This site, on a LysR family transcriptional regulator from Pseudomonadota, asks a binder to meet several kinds of chemistry at once. Its helices present aromatic and aliphatic side chains (Tyr, Trp, Ile, Leu) among several arginines and an aspartate, next to a glycine-rich loop that offers little but backbone. A binder must cover the nonpolar surface without leaving charged or polar groups buried and unpaired.

Target sequence, possibly one domain of the protein: MGPGKADLLEAIAETGSISAAARQTGMSYRRAWLLMDAMNRSFEQPLVDTATGGKGGGGARITDFGKEVLRRNRSMESLAAETIESQAAEFLKLISKVS

Starting design, an 86-residue minibinder: MLTRKEALEVIADRFENILWGAADEEDREMISEALKVLRKEEPQIWKKAKKTLKAHKAGDEKEAWKVFDAMMQSVMKKLRKEEENE

Co-folded model of the target and the binder:
């Protein structure tokens, strides 16, 4: 799952709506909805549960499965970031006058 | 003359510009034409569009965005269904 999808999923969890999540992540509603739909189709269970249509209805909720997917994605991002930081530190040892 | 699908696509791409205060003349013209088609072809979406615009004009932005969200979920579901039938 790419970082844009994870950011959107987290924004949906925080805001409870696709439109608010789209605004928070700086994308159009259409883009956000398509990313959400792609995530729900790509995993074995839906990550986002949308409210059923009612006359004033709307909204979106992250599922328990979506929470686990997000948690695992953030863990992988942290591990990758630690690895990159370690490689950068080793590279800096090659530059003179750097400790 | 817009088809039903084209009218839905206009709403999907342009309607939110009204809520951001960023709609230009072309946006407003295309949205108006789309709503004429949707009044007949998708009356529930049309009703939500009117309600969104009324709330926005009244300065009730929380309500405008809430109704917009509901409208757009319907629009996107119908557009996805159109793609599946192609």
């Amino acid at each position: 799952m790419g970082p844009g999808k994870a950011d959107l999923l987290e924004a949906i969890a925080e805001t409870g709506s696709i439109s608010a999540a789209a605004r928070q992540t700086g994308m159009s509603y259409r883009r956000a909805w398509l990313l959400m739909d792609a995530m729900n189709r790509s995993f074995e269970q839906p990550l986002v549960d949308t409210a059923t249509g009612g006359k004033g209805g709307g909204g979106a909720r992250i599922t328990d499965f979506g929470k686990e997917v997000l948690r695992r994605n953030r863990s992988m991002e942290s591990l990758a970031a630690e690895t990159i930081e370690s490689q950068a530190a080793e590279f800096l040892k090659l530059i003179s006058k750097v400790s | 003359m817009l088809t039903r699908k084209e009218a839905l696509e206009v709403i999907a791409d342009r309607f939110e510009n009204i809520l951001w205060g960023a709609a230009d003349e072309e946006d407003r013209e295309m949205i108006s034409e789309a709503l004429k088609v949707l009044r007949k072809e998708e009356p529930q979406i049309w009703k939500k569009a009117k309600k969104t615009l009324k709330a926005h004009k009244a300065g009730d932005e929380k309500e405008a965005w809430k109704v917009f969200d509901a409208m757009m979920q319907s629009v996107m579901k119908k557009l996805r269904k159109e793609e599946e039938n192609e």

Every structure and binding outcome described here is computed rather than measured. Each step makes one replacement in the parent sequence, meaning the best design up to that point.

## Step 1: p.Met72Val

Binder Met72, in helix 4, packs against target Tyr29. The replacement p.Met72Val likely disfavors complex formation, and strongly so. No reliable bound arrangement emerges, and the parent sequence stays. Valine may be too short to reach the ring, and its β-branch suits a helix less well.

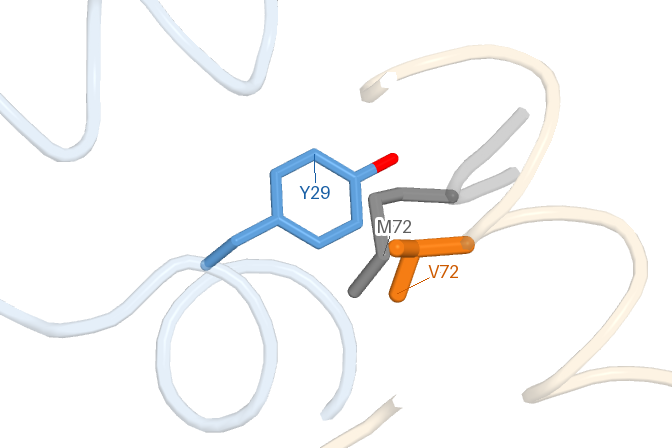
The replacement p.Met72Val beside target Tyr29, with the old side chain gray, the new one orange and target residues blue. In every panel, a dashed line is a polar contact in that particular model; the text follows the consensus of the predictions, so the two can differ.

## Step 2: p.Gln73Ala

Binder Gln73, in helix 4, lies against target Ile18 and Thr50 and hydrogen bonds with Tyr29 and the Gly59 backbone. Built from the parent sequence, the p.Gln73Ala variant is predicted to be the weaker binder and is dropped. Alanine only grazes target Tyr29 and Gly58, probably leaving space unfilled. The salt bridge from binder Glu84 to target Arg41 also disappears.

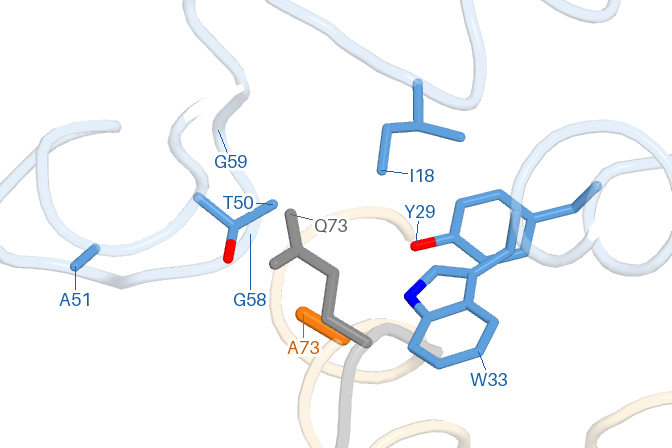
The replacement p.Gln73Ala with target Ile18, Tyr29, Thr50, Gly58 and Gly59.

## Step 3: p.Gln73Leu

Leucine now takes the place of the same glutamine, with its mix of packing and hydrogen bonds. The p.Gln73Leu variant gains predicted affinity and becomes the parent sequence. Leu73 packs against target Thr50 and Gly58, binder Asp69 shifts its packing from target Ser19 to Gly58, and the Glu84 salt bridge is again lost. Set beside alanine, this suggests that nonpolar bulk matters more here than glutamine's hydrogen bonds.

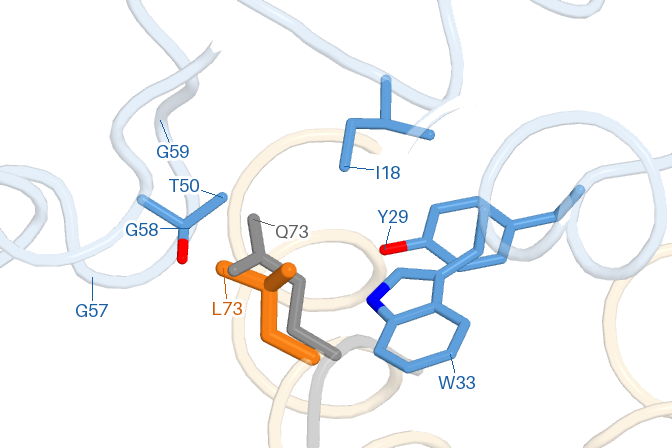
The replacement p.Gln73Leu with target Ile18, Tyr29, Thr50 and Gly57 to Gly59.

## Step 4: p.Lys77Glu

Binder Lys77, in helix 4, only brushes target Trp33. The model estimates that p.Lys77Glu does not appreciably change binding, so lysine stays. Glutamate makes the same marginal contact, and the charge reversal probably lies too far from the target to matter.

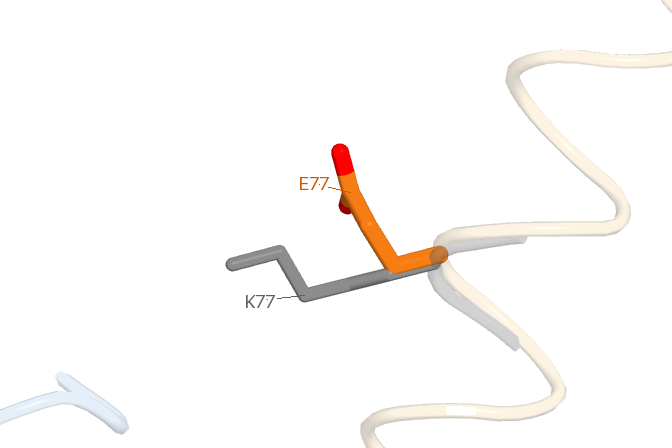
The replacement p.Lys77Glu, with no target residue near enough to be drawn.

## Step 5: p.Ala70Val

In the parent sequence, Ala70 of helix 4 lightly touches target Gly57 and Gly58. The replacement p.Ala70Val likely leaves complex formation unaffected and is not kept. Valine does pack against Gly58, but a little extra contact with this presumably flexible loop seems to be worth little.

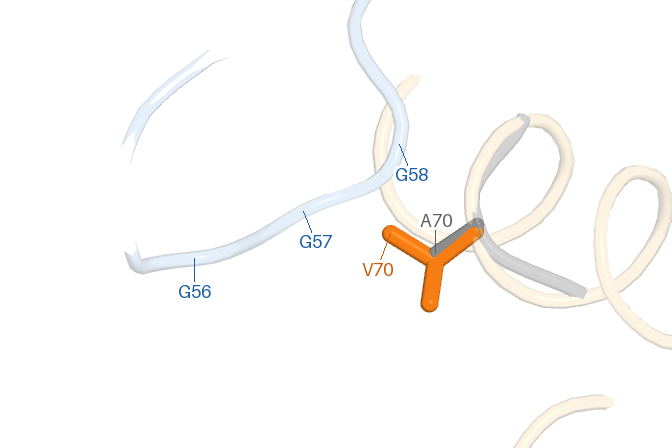
The replacement p.Ala70Val beside target Gly56, Gly57 and Gly58.

## Step 6: p.Met72Thr

Threonine replaces binder Met72, which rests on target Tyr29. The p.Met72Thr variant is predicted to be a much weaker binder than the parent sequence and is discarded. The model cannot place it on the target with confidence. Threonine is short and β-branched like valine, so it may fail to reach the ring for the same reason.

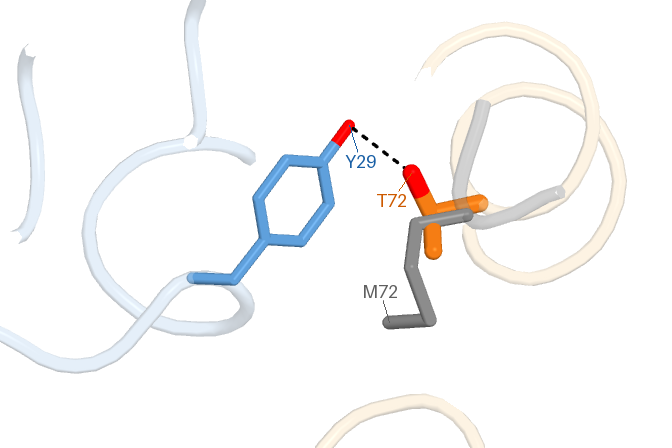
The replacement p.Met72Thr beside target Tyr29.

## Step 7: p.Ala12Glu

Binder Ala12, in helix 1, makes slight contact with target Arg30. The p.Ala12Glu variant loses a great deal of predicted affinity and is rejected. No dependable complex is obtained, although an acid near an arginine looks attractive. The contacts do not explain this; the larger, charged side chain may crowd the interface or disturb the binder's own packing.

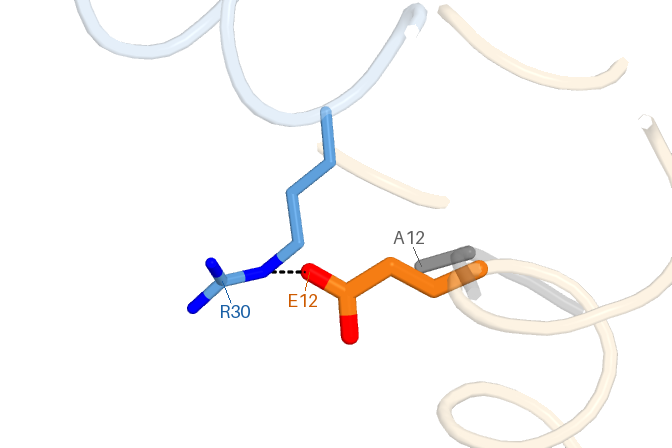
The replacement p.Ala12Glu beside target Arg30.

## Step 8: p.Arg80Glu

Binder Arg80, in helix 4, packs against target Trp33, Asp37 and Arg41, forming a salt bridge with Asp37 while sitting near the like charge of Arg41. The model estimates that p.Arg80Glu diminishes binding, and arginine stays. Glutamate loses the packing and the salt bridge and lies close to Asp37, probably turning an attraction into a repulsion.

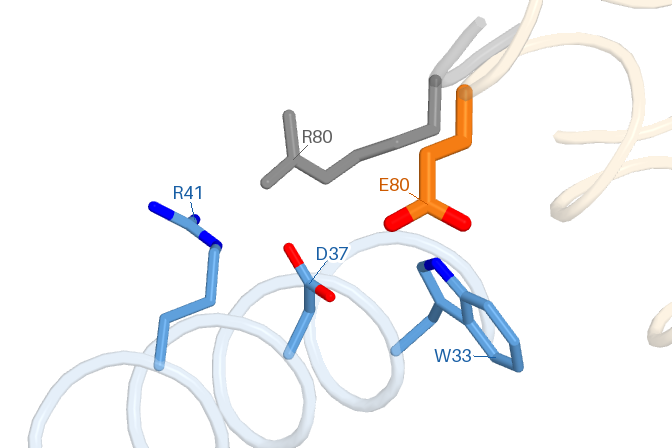
The replacement p.Arg80Glu with target Trp33, Asp37 and Arg41.

## Step 9: p.Met76Tyr

Binder Met76, in helix 4, nestles among target Tyr29, Arg30, Trp33 and Leu34. The replacement p.Met76Tyr likely disfavors complex formation severely and is not adopted. The prediction yields no trustworthy binding mode. A flexible methionine can conform to such an enclosed space, whereas a rigid phenol ring probably cannot.

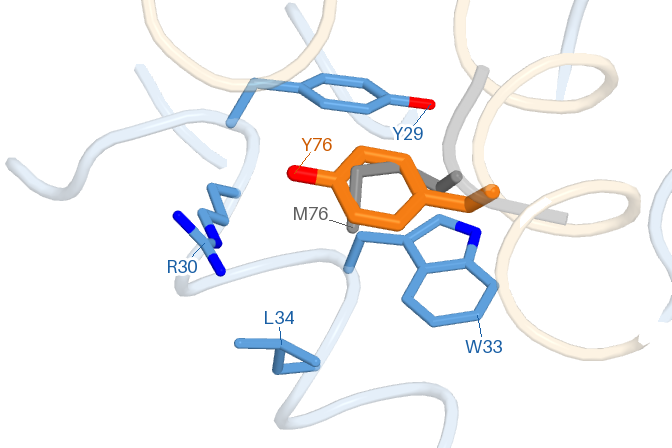
The replacement p.Met76Tyr among target Tyr29, Arg30, Trp33 and Leu34.

## Step 10: p.Glu83Ser

Binder Glu83, near the end of helix 4, just reaches target Arg30. The p.Glu83Ser variant is predicted to be neither stronger nor weaker than the parent sequence, which is retained. Serine makes no persistent contact with the target, suggesting that the glutamate contributes little.

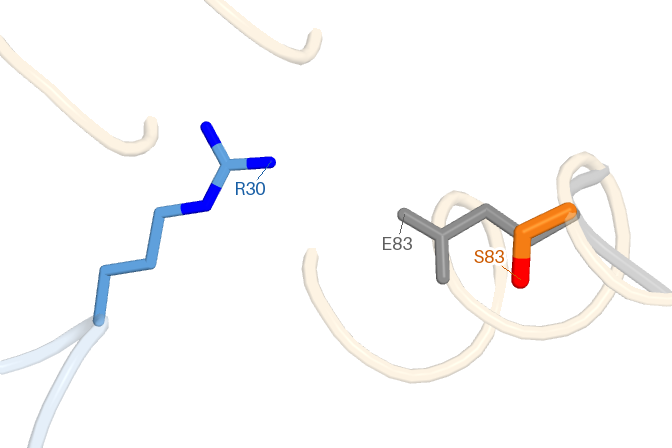
The replacement p.Glu83Ser near target Arg30.

## Step 11: p.Phe68Tyr

Binder Phe68, in helix 4, packs against target Ser19 and Tyr29. The p.Phe68Tyr variant loses predicted affinity and is set aside. Tyrosine touches the same residues, so the contacts do not account for the loss. Its hydroxyl may be partly buried without a hydrogen-bond partner.

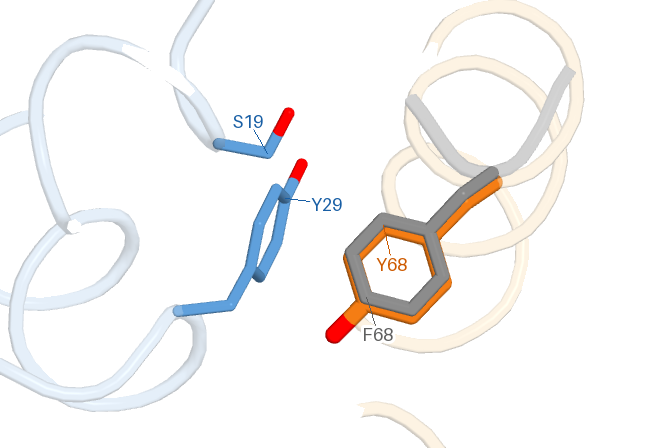
The replacement p.Phe68Tyr with target Ser19 and Tyr29.

## Step 12: p.Asp69Ser

Binder Asp69, in helix 4, hydrogen bonds to target Ser17, Ser19 and the Ser19 backbone, and lies against Gly58. The model estimates that p.Asp69Ser greatly diminishes binding, so aspartate stays. The variant finds no well-defined position on the target. A carboxylate can accept hydrogen bonds from several donors at once, which a short, neutral serine probably cannot match.

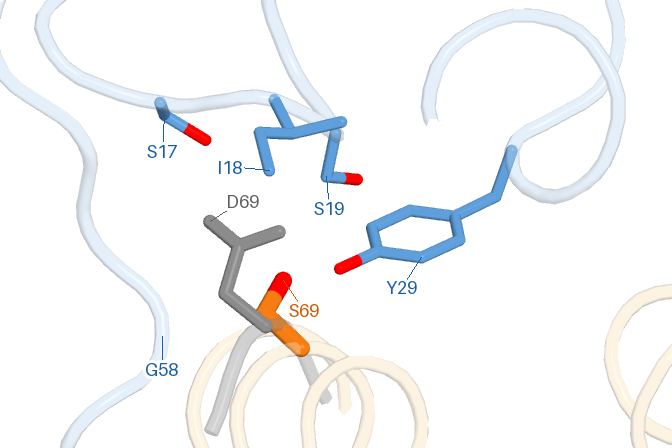
The replacement p.Asp69Ser with target Ser17, Ile18, Ser19, Tyr29 and Gly58.

## Step 13: p.Arg80Trp

Tryptophan replaces binder Arg80, which pairs with target Asp37 and lies against Trp33 and Arg41. The replacement p.Arg80Trp likely disfavors complex formation and is dropped. The indole still packs against Trp33 and Arg41 and removes the like-charge pairing, but it forms no salt bridge. As glutamate also gives up that bridge, the ion pair with Asp37 appears to be what arginine adds.

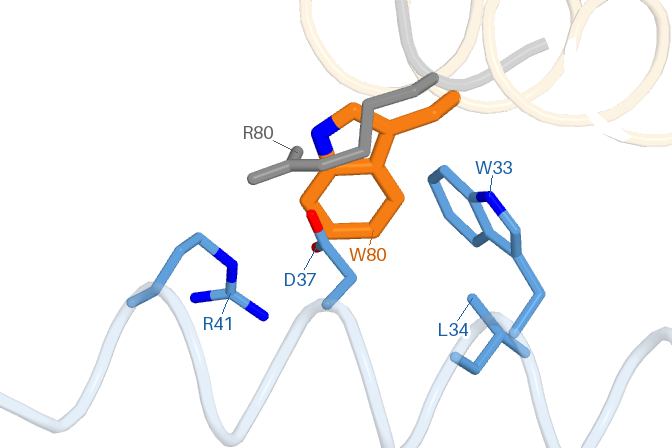
The replacement p.Arg80Trp with target Trp33, Leu34, Asp37 and Arg41.

## Step 14: p.Glu9Ser

Binder Glu9, in helix 1, is at this stage only in glancing contact with target Arg30. The p.Glu9Ser variant is predicted to bind about as well as the parent sequence and is not carried forward. Serine hydrogen bonds to Arg30, but such a bond, probably exposed to competing water, seems to bring no net gain.

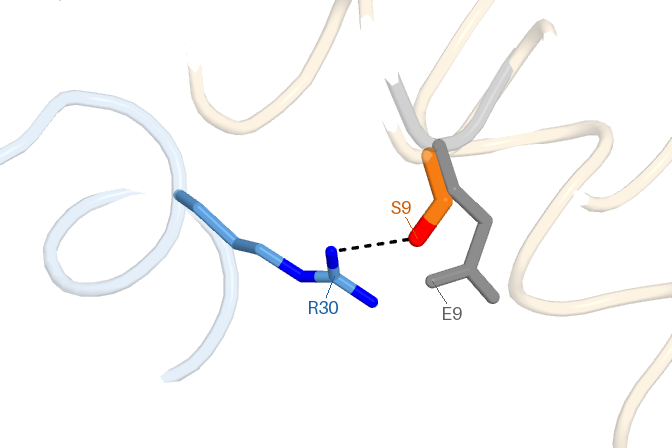
The replacement p.Glu9Ser beside target Arg30.

## Step 15: p.Trp20His

Binder Trp20, in helix 1, packs against target Arg23. The p.Trp20His variant gains predicted affinity and becomes the parent sequence. Histidine keeps the contact with Arg23, while binder Met76 no longer packs against target Tyr29. These contacts give no clear reason for the gain. A smaller, more polar ring may suit this charged spot or let the binder settle slightly differently.

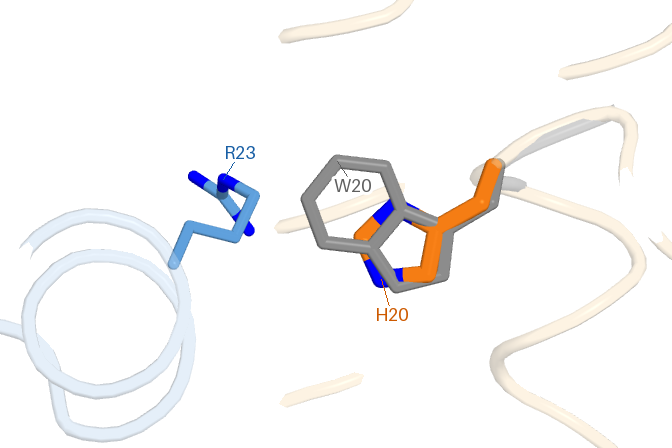
The replacement p.Trp20His beside target Arg23.

## Step 16: p.Asp13Glu

Binder Asp13, in helix 1, forms a salt bridge with target Arg30, as Glu9 also does in the current parent sequence. The model estimates that p.Asp13Glu leaves binding essentially unchanged, and aspartate stays. The longer Glu13 only skims Arg30, and the Glu9 bridge is lost too. These particular ion pairs therefore seem dispensable.

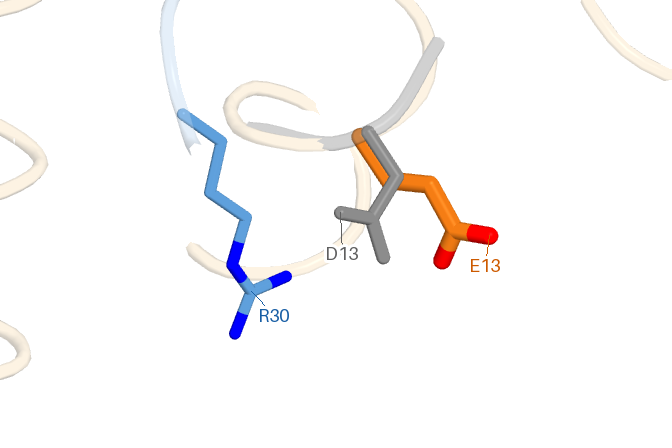
The replacement p.Asp13Glu beside target Arg30.

## Step 17: p.Met72Ile

Isoleucine, nonpolar and similar in size, replaces binder Met72 against target Tyr29. The replacement p.Met72Ile likely disfavors complex formation by a wide margin and is rejected. The bound arrangement is again unreliable. Valine, threonine and isoleucine are all β-branched and shorter than methionine, so reach and shape, beyond hydrophobicity alone, probably govern this position.

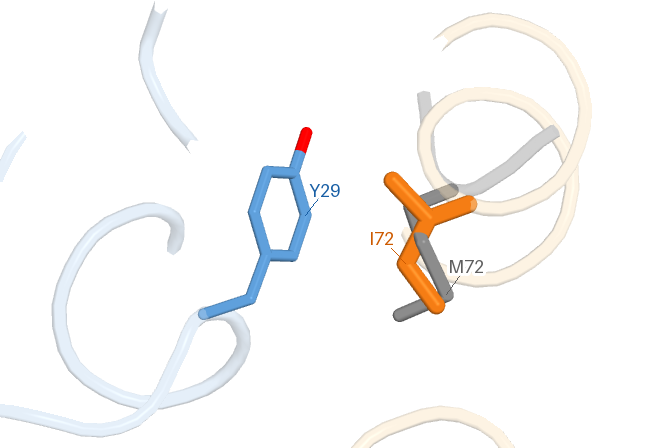
The replacement p.Met72Ile beside target Tyr29.

## Step 18: p.Phe68Val

Valine replaces the ring of binder Phe68, which lies against target Ser19 and Tyr29. The p.Phe68Val variant is predicted to be far weaker than the parent sequence and is discarded. No convincing complex emerges, probably because valine cannot span the same surface. Together with the milder loss for tyrosine, this points to a need for a large, wholly nonpolar side chain.

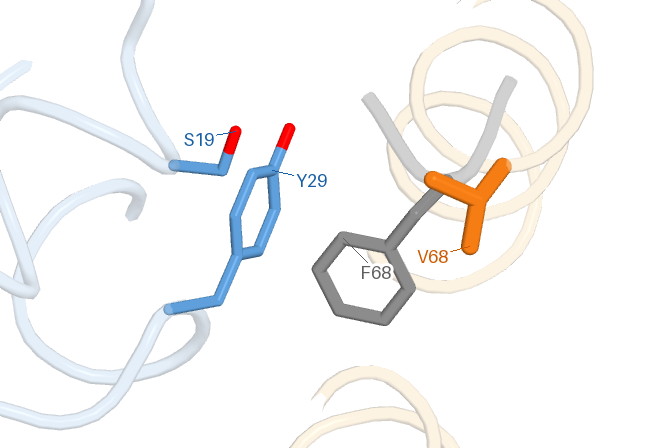
The replacement p.Phe68Val with target Ser19 and Tyr29.

## What this target wants from a binder

The best design carries p.Gln73Leu and p.Trp20His. It is predicted to bind far better than the starting design, with a confidently modelled interface.

Final design: MLTRKEALEVIADRFENILHGAADEEDREMISEALKVLRKEEPQIWKKAKKTLKAHKAGDEKEAWKVFDAMMLSVMKKLRKEEENE

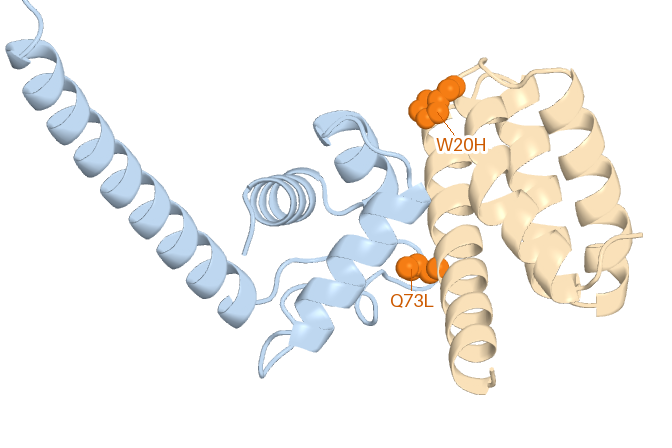
The whole final complex, with the target pale blue, the binder pale orange and the side chains that differ from the start as orange spheres.

The predictions favor an interface carried by binder helix 4. Its nonpolar center calls for a plain aromatic ring at Phe68, against target Ser19 and Tyr29, and for long, unbranched side chains at Met72, on Tyr29, and at Met76, among Arg30, Trp33 and Leu34. Position 73 does best with leucine, packed against target Thr50 and Gly58. Polar anchors flank this center: the carboxylate of binder Asp69 engages target Ser17 and Ser19, and binder Arg80 pairs with target Asp37.

In helix 1, the predictions favor histidine over tryptophan at position 20, facing target Arg23, and alanine over glutamate at position 12. Binder Glu16, hydrogen bonded to the target Tyr29 backbone, and binder Trp65, against target Ser19 and Arg23, also contribute contacts but remain untested. Binder positions 9, 13, 70, 77 and 83 tolerate the replacements tried without a predicted gain.

The predictions argue against β-branched residues at binder position 72, a bulky ring at 76, an added hydroxyl or a small side chain at 68, a stub as short as alanine at 73, and loss of the acid at 69 or the positive charge at 80.